The starting design was a 78-residue minibinder with two helices, modelled against a type II toxin-antitoxin system VapC family toxin from Variovorax.

Target sequence: MKPVIVDASAAAAWLIPDERTDAADQLYKQVRVQPGRFHAPSLWHWETGNLLLMSLRRGRLDPEQVEQGMKLLGACQIEFDPPPDARRRSAILRMAGAHQLTFYDAAYLELCVRLNGQIASTDKALLRAAQACGIERIALD

Starting design: RRRRRSRARLKELLKQQDEKEALAEKYLAQYQALREALRSSSSSDAGELAAKLEEVKEEFEEVLDVAFEIFQQIMARR

Predicted complex (target, then binder):
Amino acid sequence: MKPVIVDASAAAAWLIPDERTDAADQLYKQVRVQPGRFHAPSLWHWETGNLLLMSLRRGRLDPEQVEQGMKLLGACQIEFDPPPDARRRSAILRMAGAHQLTFYDAAYLELCVRLNGQIASTDKALLRAAQACGIERIALD
Amino acid sequence: RRRRRSRARLKELLKQQDEKEALAEKYLAQYQALREALRSSSSSDAGELAAKLEEVKEEFEEVLDVAFEIFQQIMARR
Repeated sequence: MKPVIVDASAAAAWLIPDERTDAADQLYKQVRVQPGRFHAPSLWHWETGNLLLMSLRRGRLDPEQVEQGMKLLGACQIEFDPPPDARRRSAILRMAGAHQLTFYDAAYLELCVRLNGQIASTDKALLRAAQACGIERIALD
Repeated sequence: RRRRRSRARLKELLKQQDEKEALAEKYLAQYQALREALRSSSSSDAGELAAKLEEVKEEFEEVLDVAFEIFQQIMARR
């Protein structure tokens, strides 16, 4: 099976009841069962942590729900890419410029290209860039 | 009385979640051990190991379905 890069937006579909879909539920099961298939930049930890923090501040989740969300994220079988060296930072920056992405979104795209993988995301800008690179998406809708 | 039932329900959900996740960890360990055994197996053992691997995978997936539904009930509470 091809590697799958998991954008932080996939975690929103797991953590926030209003965003839940059958496709996201299926992805979650695979992320728990299939070690070695799923990847993300280490940035994913900060993005998902901030998602939970903002959900708490906005009253969408209470502290117990945030704790349970952190436990769920910690149980995911995701391989996290090491911090980029200077060469990889330059590649990420080039992709960000070419595809009108933030540097953060481009980190996901660069990893996906390097691993010849698929991408799981709800971020439209990232999905458009992935399509332009011939990267197949995994539906989360 | 409604607040009391709500806290009792939450405590029960949290307990059930912990139990199901502990079981899921055990199945994950069995699953990974069987995958390694199959990778290193002789041809004579491969069929039995593959059948057991699929059985453990199905049990693992069933427990995960339950654990995830409990998680979603916890997350949907107010």

Residues below belong to the binder unless labelled as target. Helix 2 supplied most of the interface. K57, F60 and L64 covered target R32 and V33, F68 lay against target D25, Y28 and L72, and F71 met target Q68, G69 and L72. D65 and E69 formed salt bridges with target K29 and R20, respectively. Q72 hydrogen-bonded to the backbone of target W14, and the backbone of I74, M75 and R77 to target Q65. From helix 1, L14 rested on target E64 and Q68, and E21 paired with target R32.

All structures and effects described here were predicted by a model, and none was tested in the laboratory. Each variant was compared with the parent sequence, meaning the best design up to that point, and its mutations were kept only where stated.

## Variant 1

Q32Y+I74H was predicted to impair binding. Y32 settled against target P35, which glutamine had only grazed, and H74 added contact with target Q65 and Q68 while keeping its backbone hydrogen bond. K57 left target V33, but the contacts, mostly gains, did not explain the decline.

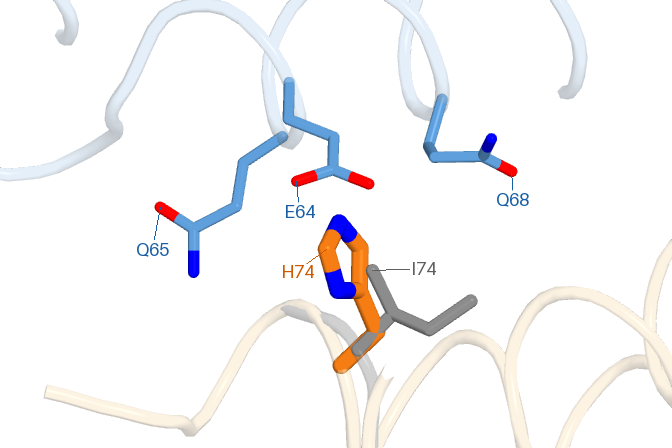
I74H beside target E64, Q65 and Q68, with the old side chain in gray, the new one in orange and target residues in blue. Throughout, dashed lines are the polar contacts of just the one model drawn; the text goes by what most predictions agree on, which may be fewer bonds.

## Variant 2

With F60M+F71Y+Q72G, predicted affinity decreased. M60 lost target R32, and Y71 lost target G69. Glycine removed the side chain that had bonded to target W14, and the bridge from E69 to target R20 disappeared. Glycine may also have loosened the helix, though no single mutation could be blamed.

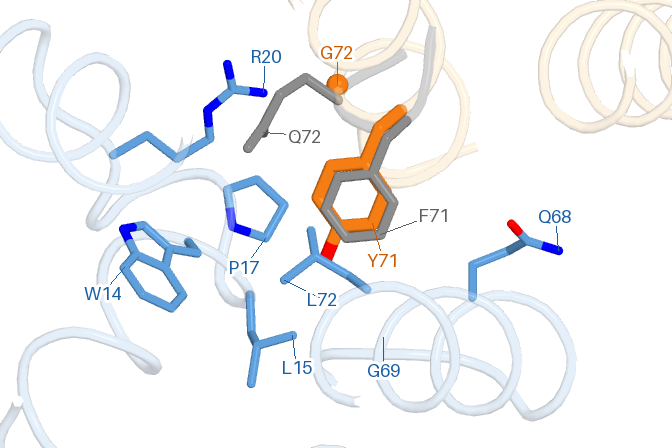
F71Y+Q72G near target W14, R20, Q68, G69 and L72.

## Variant 3

L14K+F68N+M75H was far inferior by the score, and the binder could not be placed reliably on the target. Three hydrophobic side chains had become polar, including the ring against target Y28 and L72 and the methionine against target L61. Losing so much nonpolar surface was a plausible cause.

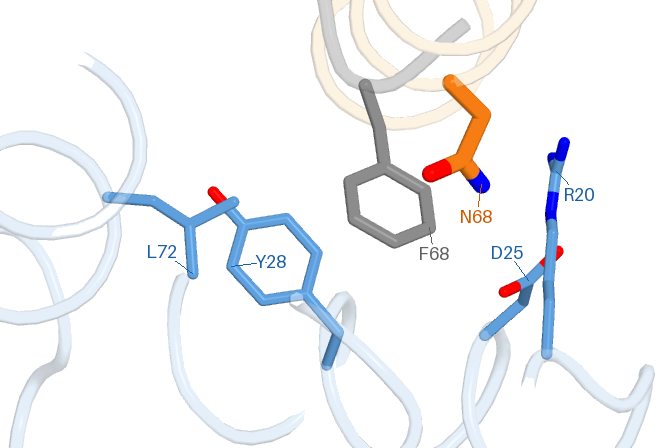
F68N, laid onto the parent's pose, with target R20, D25, Y28 and L72.

## Variant 4

Q17N+Q32V+F71L made the modelled interaction weaker. Positions 17 and 32 remained marginal to the interface. L71 held target L72 but no longer reached target Q68 or G69, and neighbouring F68 lost target L72. Leucine seemed too small to stand in for the ring.

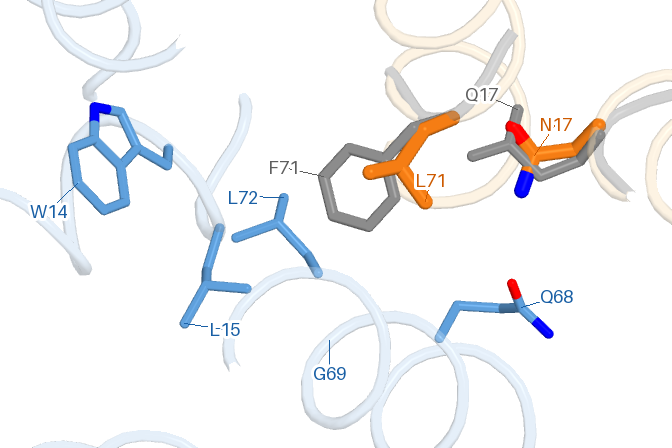
F71L+Q17N with target W14, L15, Q68, G69 and L72.

## Variant 5

S6R+F60L was predicted to be neutral. Position 6 had no lasting contact in either form. L60 gave up target R32 but stayed on target V33, suggesting that a smaller hydrophobic side chain sufficed there.

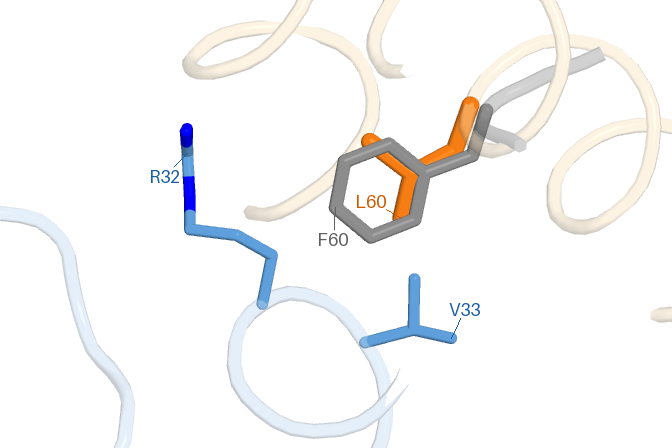
F60L beside target R32 and V33.

## Variant 6

For E21A+F71L, predicted affinity decreased sharply. L71 again touched only target L72, which F68 again lost. Alanine also removed the salt bridge from position 21 to target R32. E25 took up that arginine, apparently without making up for the combined losses.

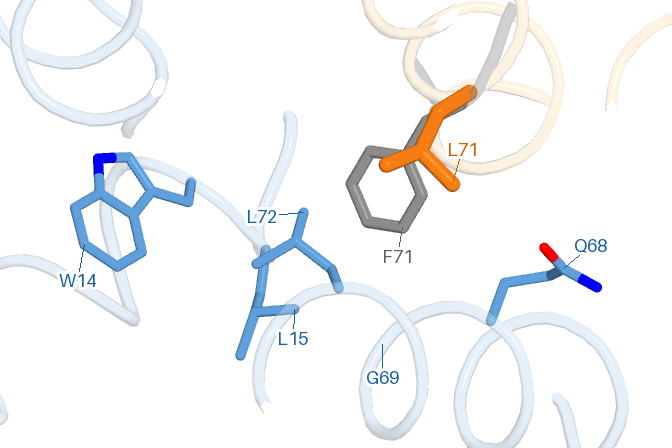
F71L facing target Q68, G69 and L72.

## Variant 7

Q72W+A76Y left predicted affinity about unchanged. W72 traded the hydrogen bond to target W14 for broad contact with target W14, L15, I16, P17 and R20. Y76 leaned on target P17 and hydrogen-bonded to target R20, while F71 lost target G69. The added surface may simply have offset what was given up.

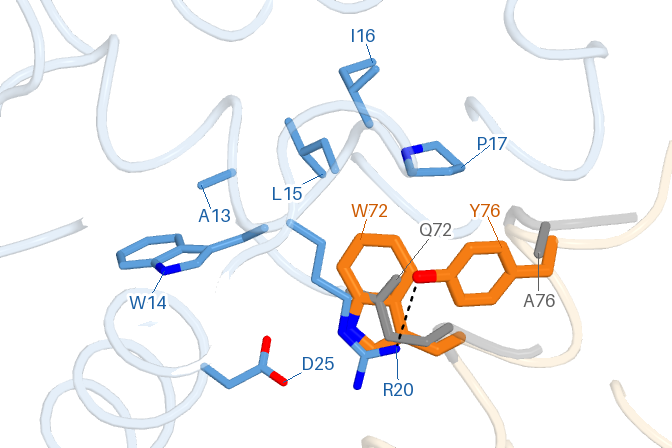
Q72W+A76Y along target W14, L15, I16, P17 and R20.

## Variant 8

D65N+F71L was predicted to be strongly deleterious. N65 still hydrogen-bonded to target K29, but a neutral amide could not keep the salt bridge. L71 brought the same lost contacts as before. The steeper drop than in variant 4 hinted that the charge mattered, although the accompanying mutations differed.

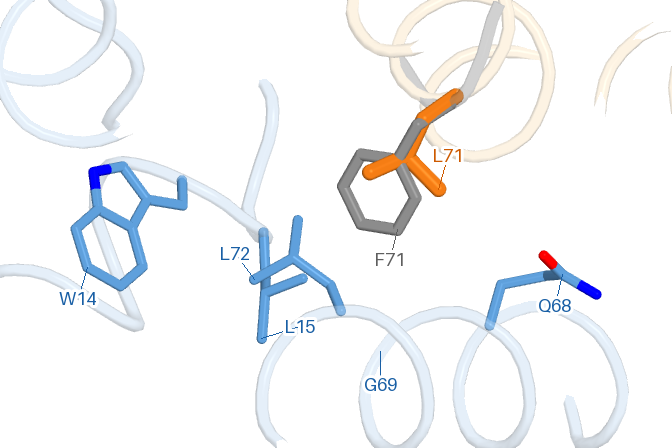
F71L among target W14, L15, Q68, G69 and L72.

## Variant 9

Q32K+F68Y was predicted to improve binding, and both mutations entered the parent sequence. Y68 preserved the ring's contacts with target D25, Y28 and L72 and added a hydrogen bond to the aspartate, a natural partner for a hydroxyl. K32 lay against target P35 and hydrogen-bonded to target Q77, both of which glutamine had only brushed.

Nearby, L28 gained target Q77, Y31 gained target P35 and E61 gained target V33. The benefit could have come from the tyrosine, the closer engagement of helix 1, or both.

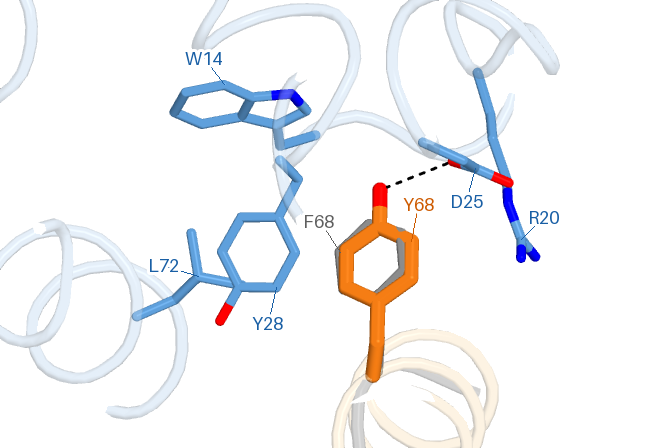
F68Y with target D25, Y28 and L72.

## Variant 10

With Q17I+Y31P, the modelled interaction became much weaker. I17 lost only a glancing touch on target Q68. P31 lost target P35, however, and L28 and K32 also let go of the patch at target P35 and Q77. Proline lacks the backbone NH needed within a helix and probably distorted this stretch.

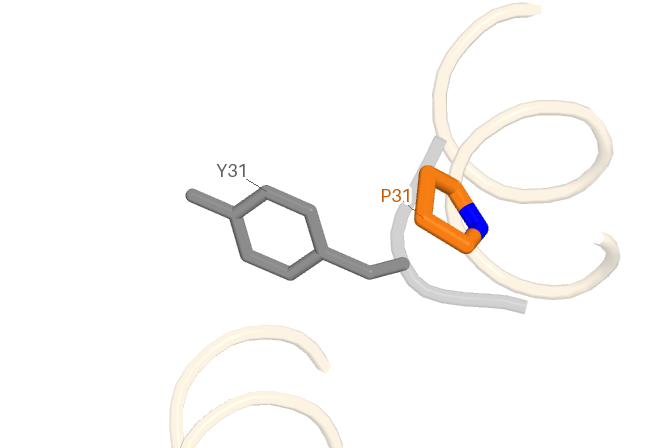
Y31P, with the old binder laid onto the new pose and no target residue near enough to draw.

## Variant 11

L28Y+K57W+L64Y was predicted to impair binding severely. W57 stayed on target V33 and Y64 added a hydrogen bond to target R32, but E21 lost its bridge to that arginine. Y28 left target Q77, while Y31 and K32 came off target P35. Together, the larger rings may have pushed helix 1 away.

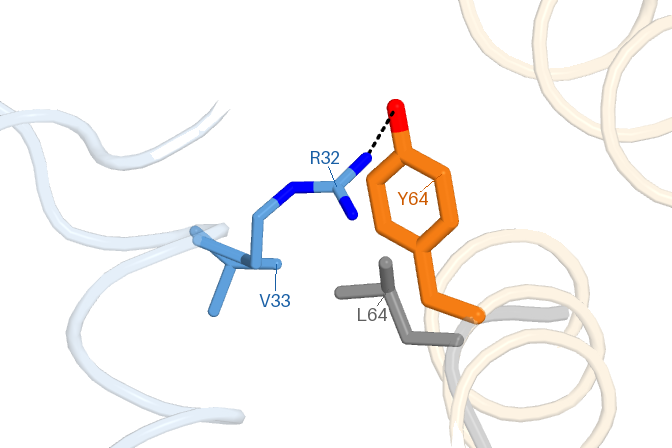
L64Y beside target R32 and V33.

## Variant 12

L14I+E21R+E69M was markedly inferior by the score. I14 kept leucine's contacts, but the glutamates' bridges to target R32 and R20 were gone. R21 hydrogen-bonded to target Q68 while placing its positive charge near target K71. New bridges from D18 to target K71 and from E25 to target R32 did not appear to compensate for the altered charges.

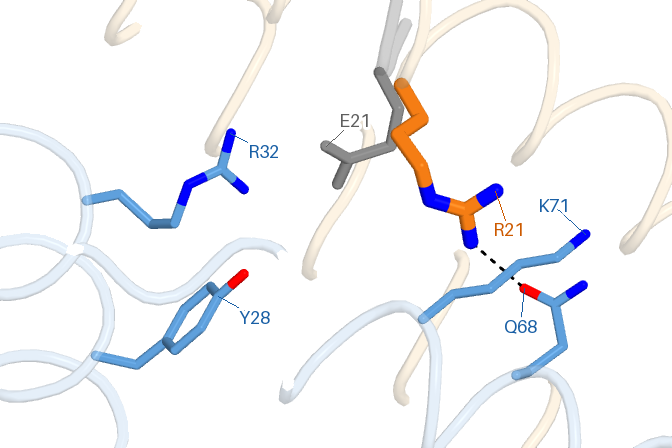
E21R with target Y28, R32, Q68 and K71.

## Variant 13

L28P+F71Y+Q72E decreased predicted affinity greatly and yielded no trustworthy bound arrangement. Without contacts to inspect, the possible causes included a proline within helix 1, a hydroxyl added to the ring near target L72, and the loss of the amide that had donated a hydrogen bond to target W14.

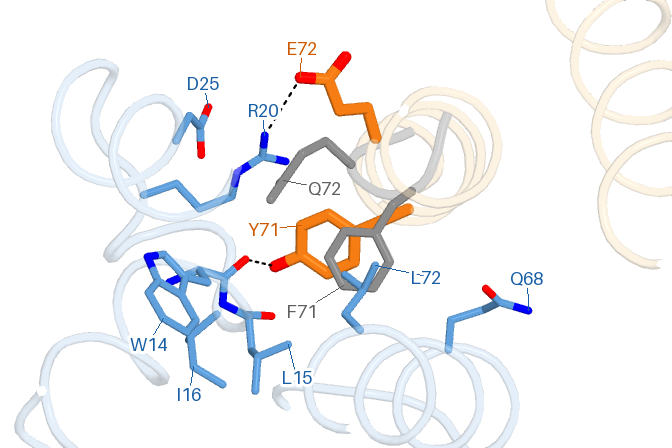
F71Y+Q72E with target W14, R20, D25, Q68 and L72.

## Variant 14

K57L+F60L+L64V was superior by the score and became the parent sequence. L57 only skimmed target V33, and L60 kept that valine while releasing target R32. V64 touched both target R32 and V33, where leucine had reached only the arginine. Compact aliphatic side chains may have fitted this patch better. F60L had been neutral in variant 5, which pointed to the other two mutations or to the combination.

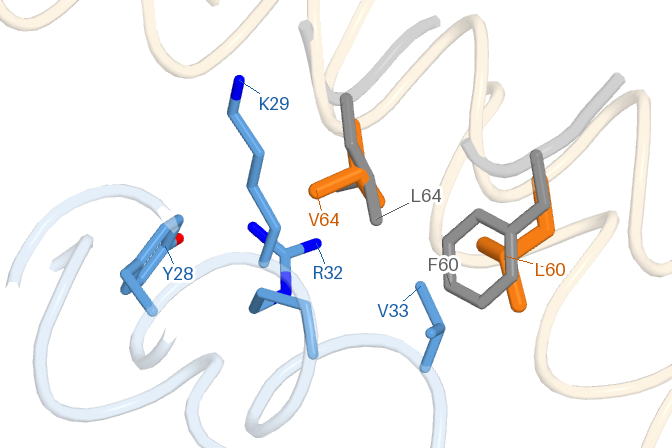
L64V+F60L with target Y28, K29, R32 and V33.

## Variant 15

L14F+L28W+Y68E was predicted to be highly deleterious. F14 kept the same partners. W28 gained a hydrogen bond to the backbone of target R32, but K32 lost target P35 and Q77, and R35 lost a hydrogen bond to the backbone of target P35. E68 gave up target L72 and set a negative charge beside target D25, tyrosine's former hydrogen-bond partner. That repulsion and the missing ring probably contributed.

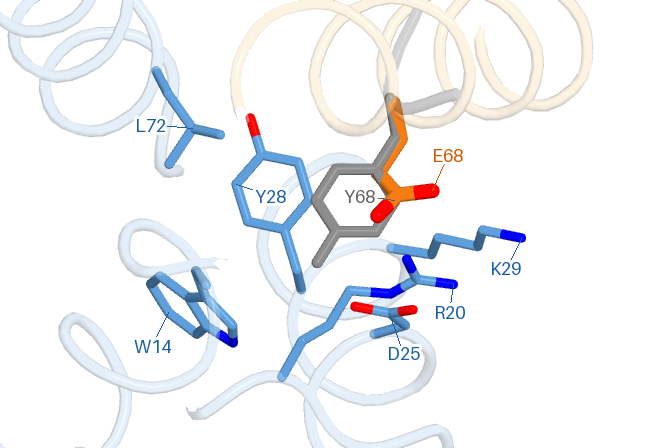
Y68E near target D25, Y28, K29 and L72.

## Variant 16

Q17N+S42K was level with the parent sequence by the score. N17 formed a hydrogen bond to target Q68, while loop position 42 stayed out of contact. A bond at the rim of an interface competes with water, which may explain its small effect.

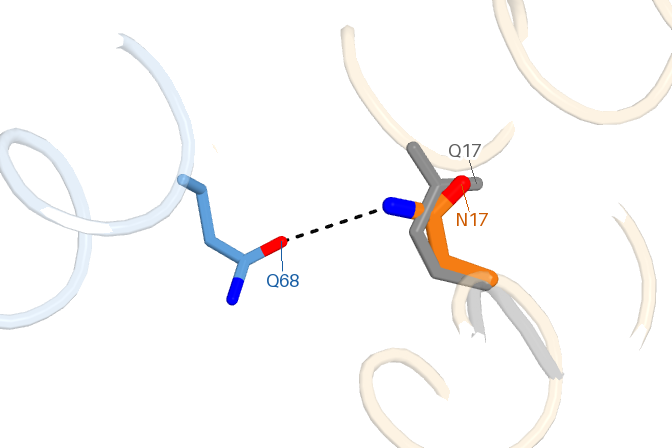
Q17N beside target Q68.

## Variant 17

With L14I+A76S+R77L, the modelled interaction stayed about as strong. I14 kept target Q68, and L10 took over target E64. S76 remained peripheral near target P17. L77 retained the hydrogen bond to target Q65, as expected for one made through the backbone.

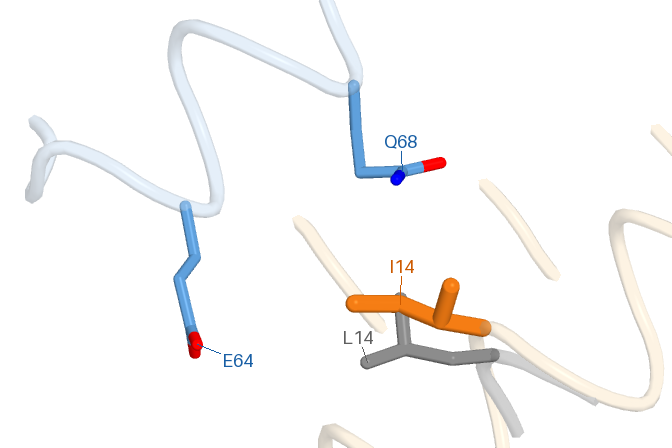
L14I with target E64 and Q68.

## Variant 18

S6R+L14I was predicted to be neutral. R6 found no stable partner, and this time I14 kept target E64 rather than target Q68. The exact fit at position 14 seemed to matter little.

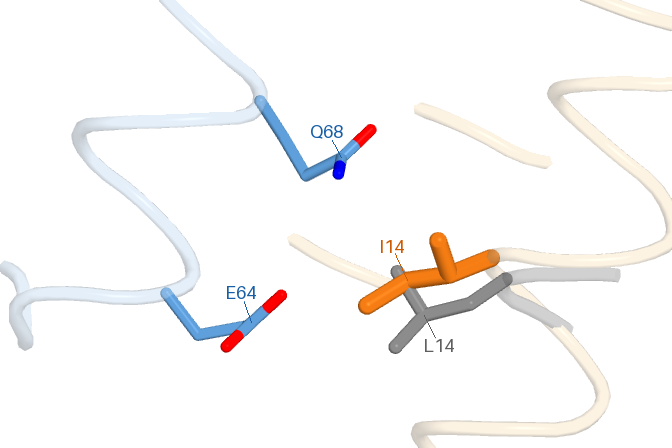
L14I next to target E64 and Q68.

## Variant 19

S6R+L49T+E59K produced no clear change in predicted affinity. None of these positions held the target before or after, which was probably why even a charge reversal was tolerated.

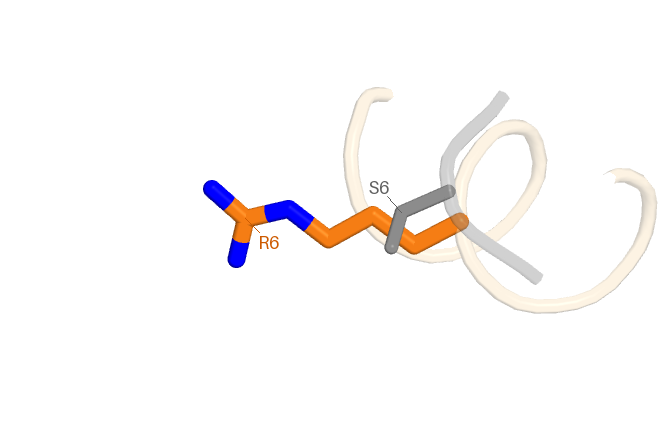
S6R, with no target residue close enough to show.

## The final design

Variant 14 was the best overall and was superior to the starting design by the score. It carried Q32K+K57L+F60L+L64V+F68Y, and its interface was predicted with confidence.

Final design: RRRRRSRARLKELLKQQDEKEALAEKYLAQYKALREALRSSSSSDAGELAAKLEEVLEELEEVVDVAYEIFQQIMARR

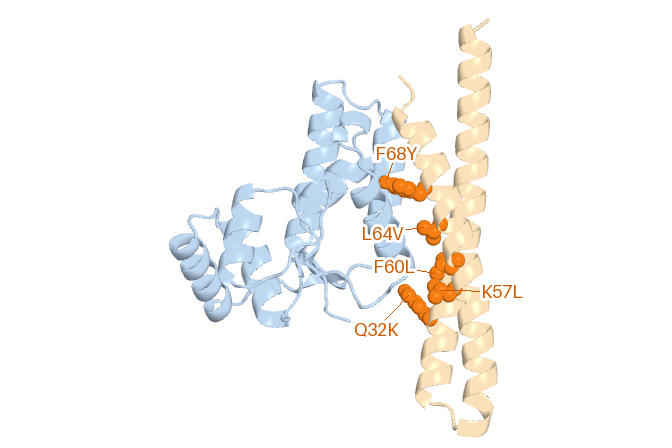
The final complex, with the target in pale blue, the binder in pale orange and side chains that differ from the start as orange spheres.

## What the target wanted from a binder

The predictions favored two aromatic side chains on helix 2 around target L72: tyrosine at 68, which could also hydrogen-bond to target D25, and phenylalanine at 71. Around them they favored acidic residues at 21, 65 and 69, facing target R32, K29 and R20, and compact hydrophobic residues at 57, 60 and 64 near target V33. Q72 and M75 held the end of that helix to the target, while an intact helix 1 presented L28, Y31, K32 and R35 to target P35 and Q77. Positions 6, 42, 49, 59, 76 and 77 tolerated the changes tried, and positions 14 and 17 accepted conservative ones.

Because mutations always came in groups, the cautions were inferences. The predictions disfavored prolines in helix 1, removal of either central ring, tyrosine at 71, glycine or glutamate at 72, and bulky aromatics at 28, 57 and 64 together. They also went against neutralizing the salt-bridging acids or placing like charges beside target D25 and K71.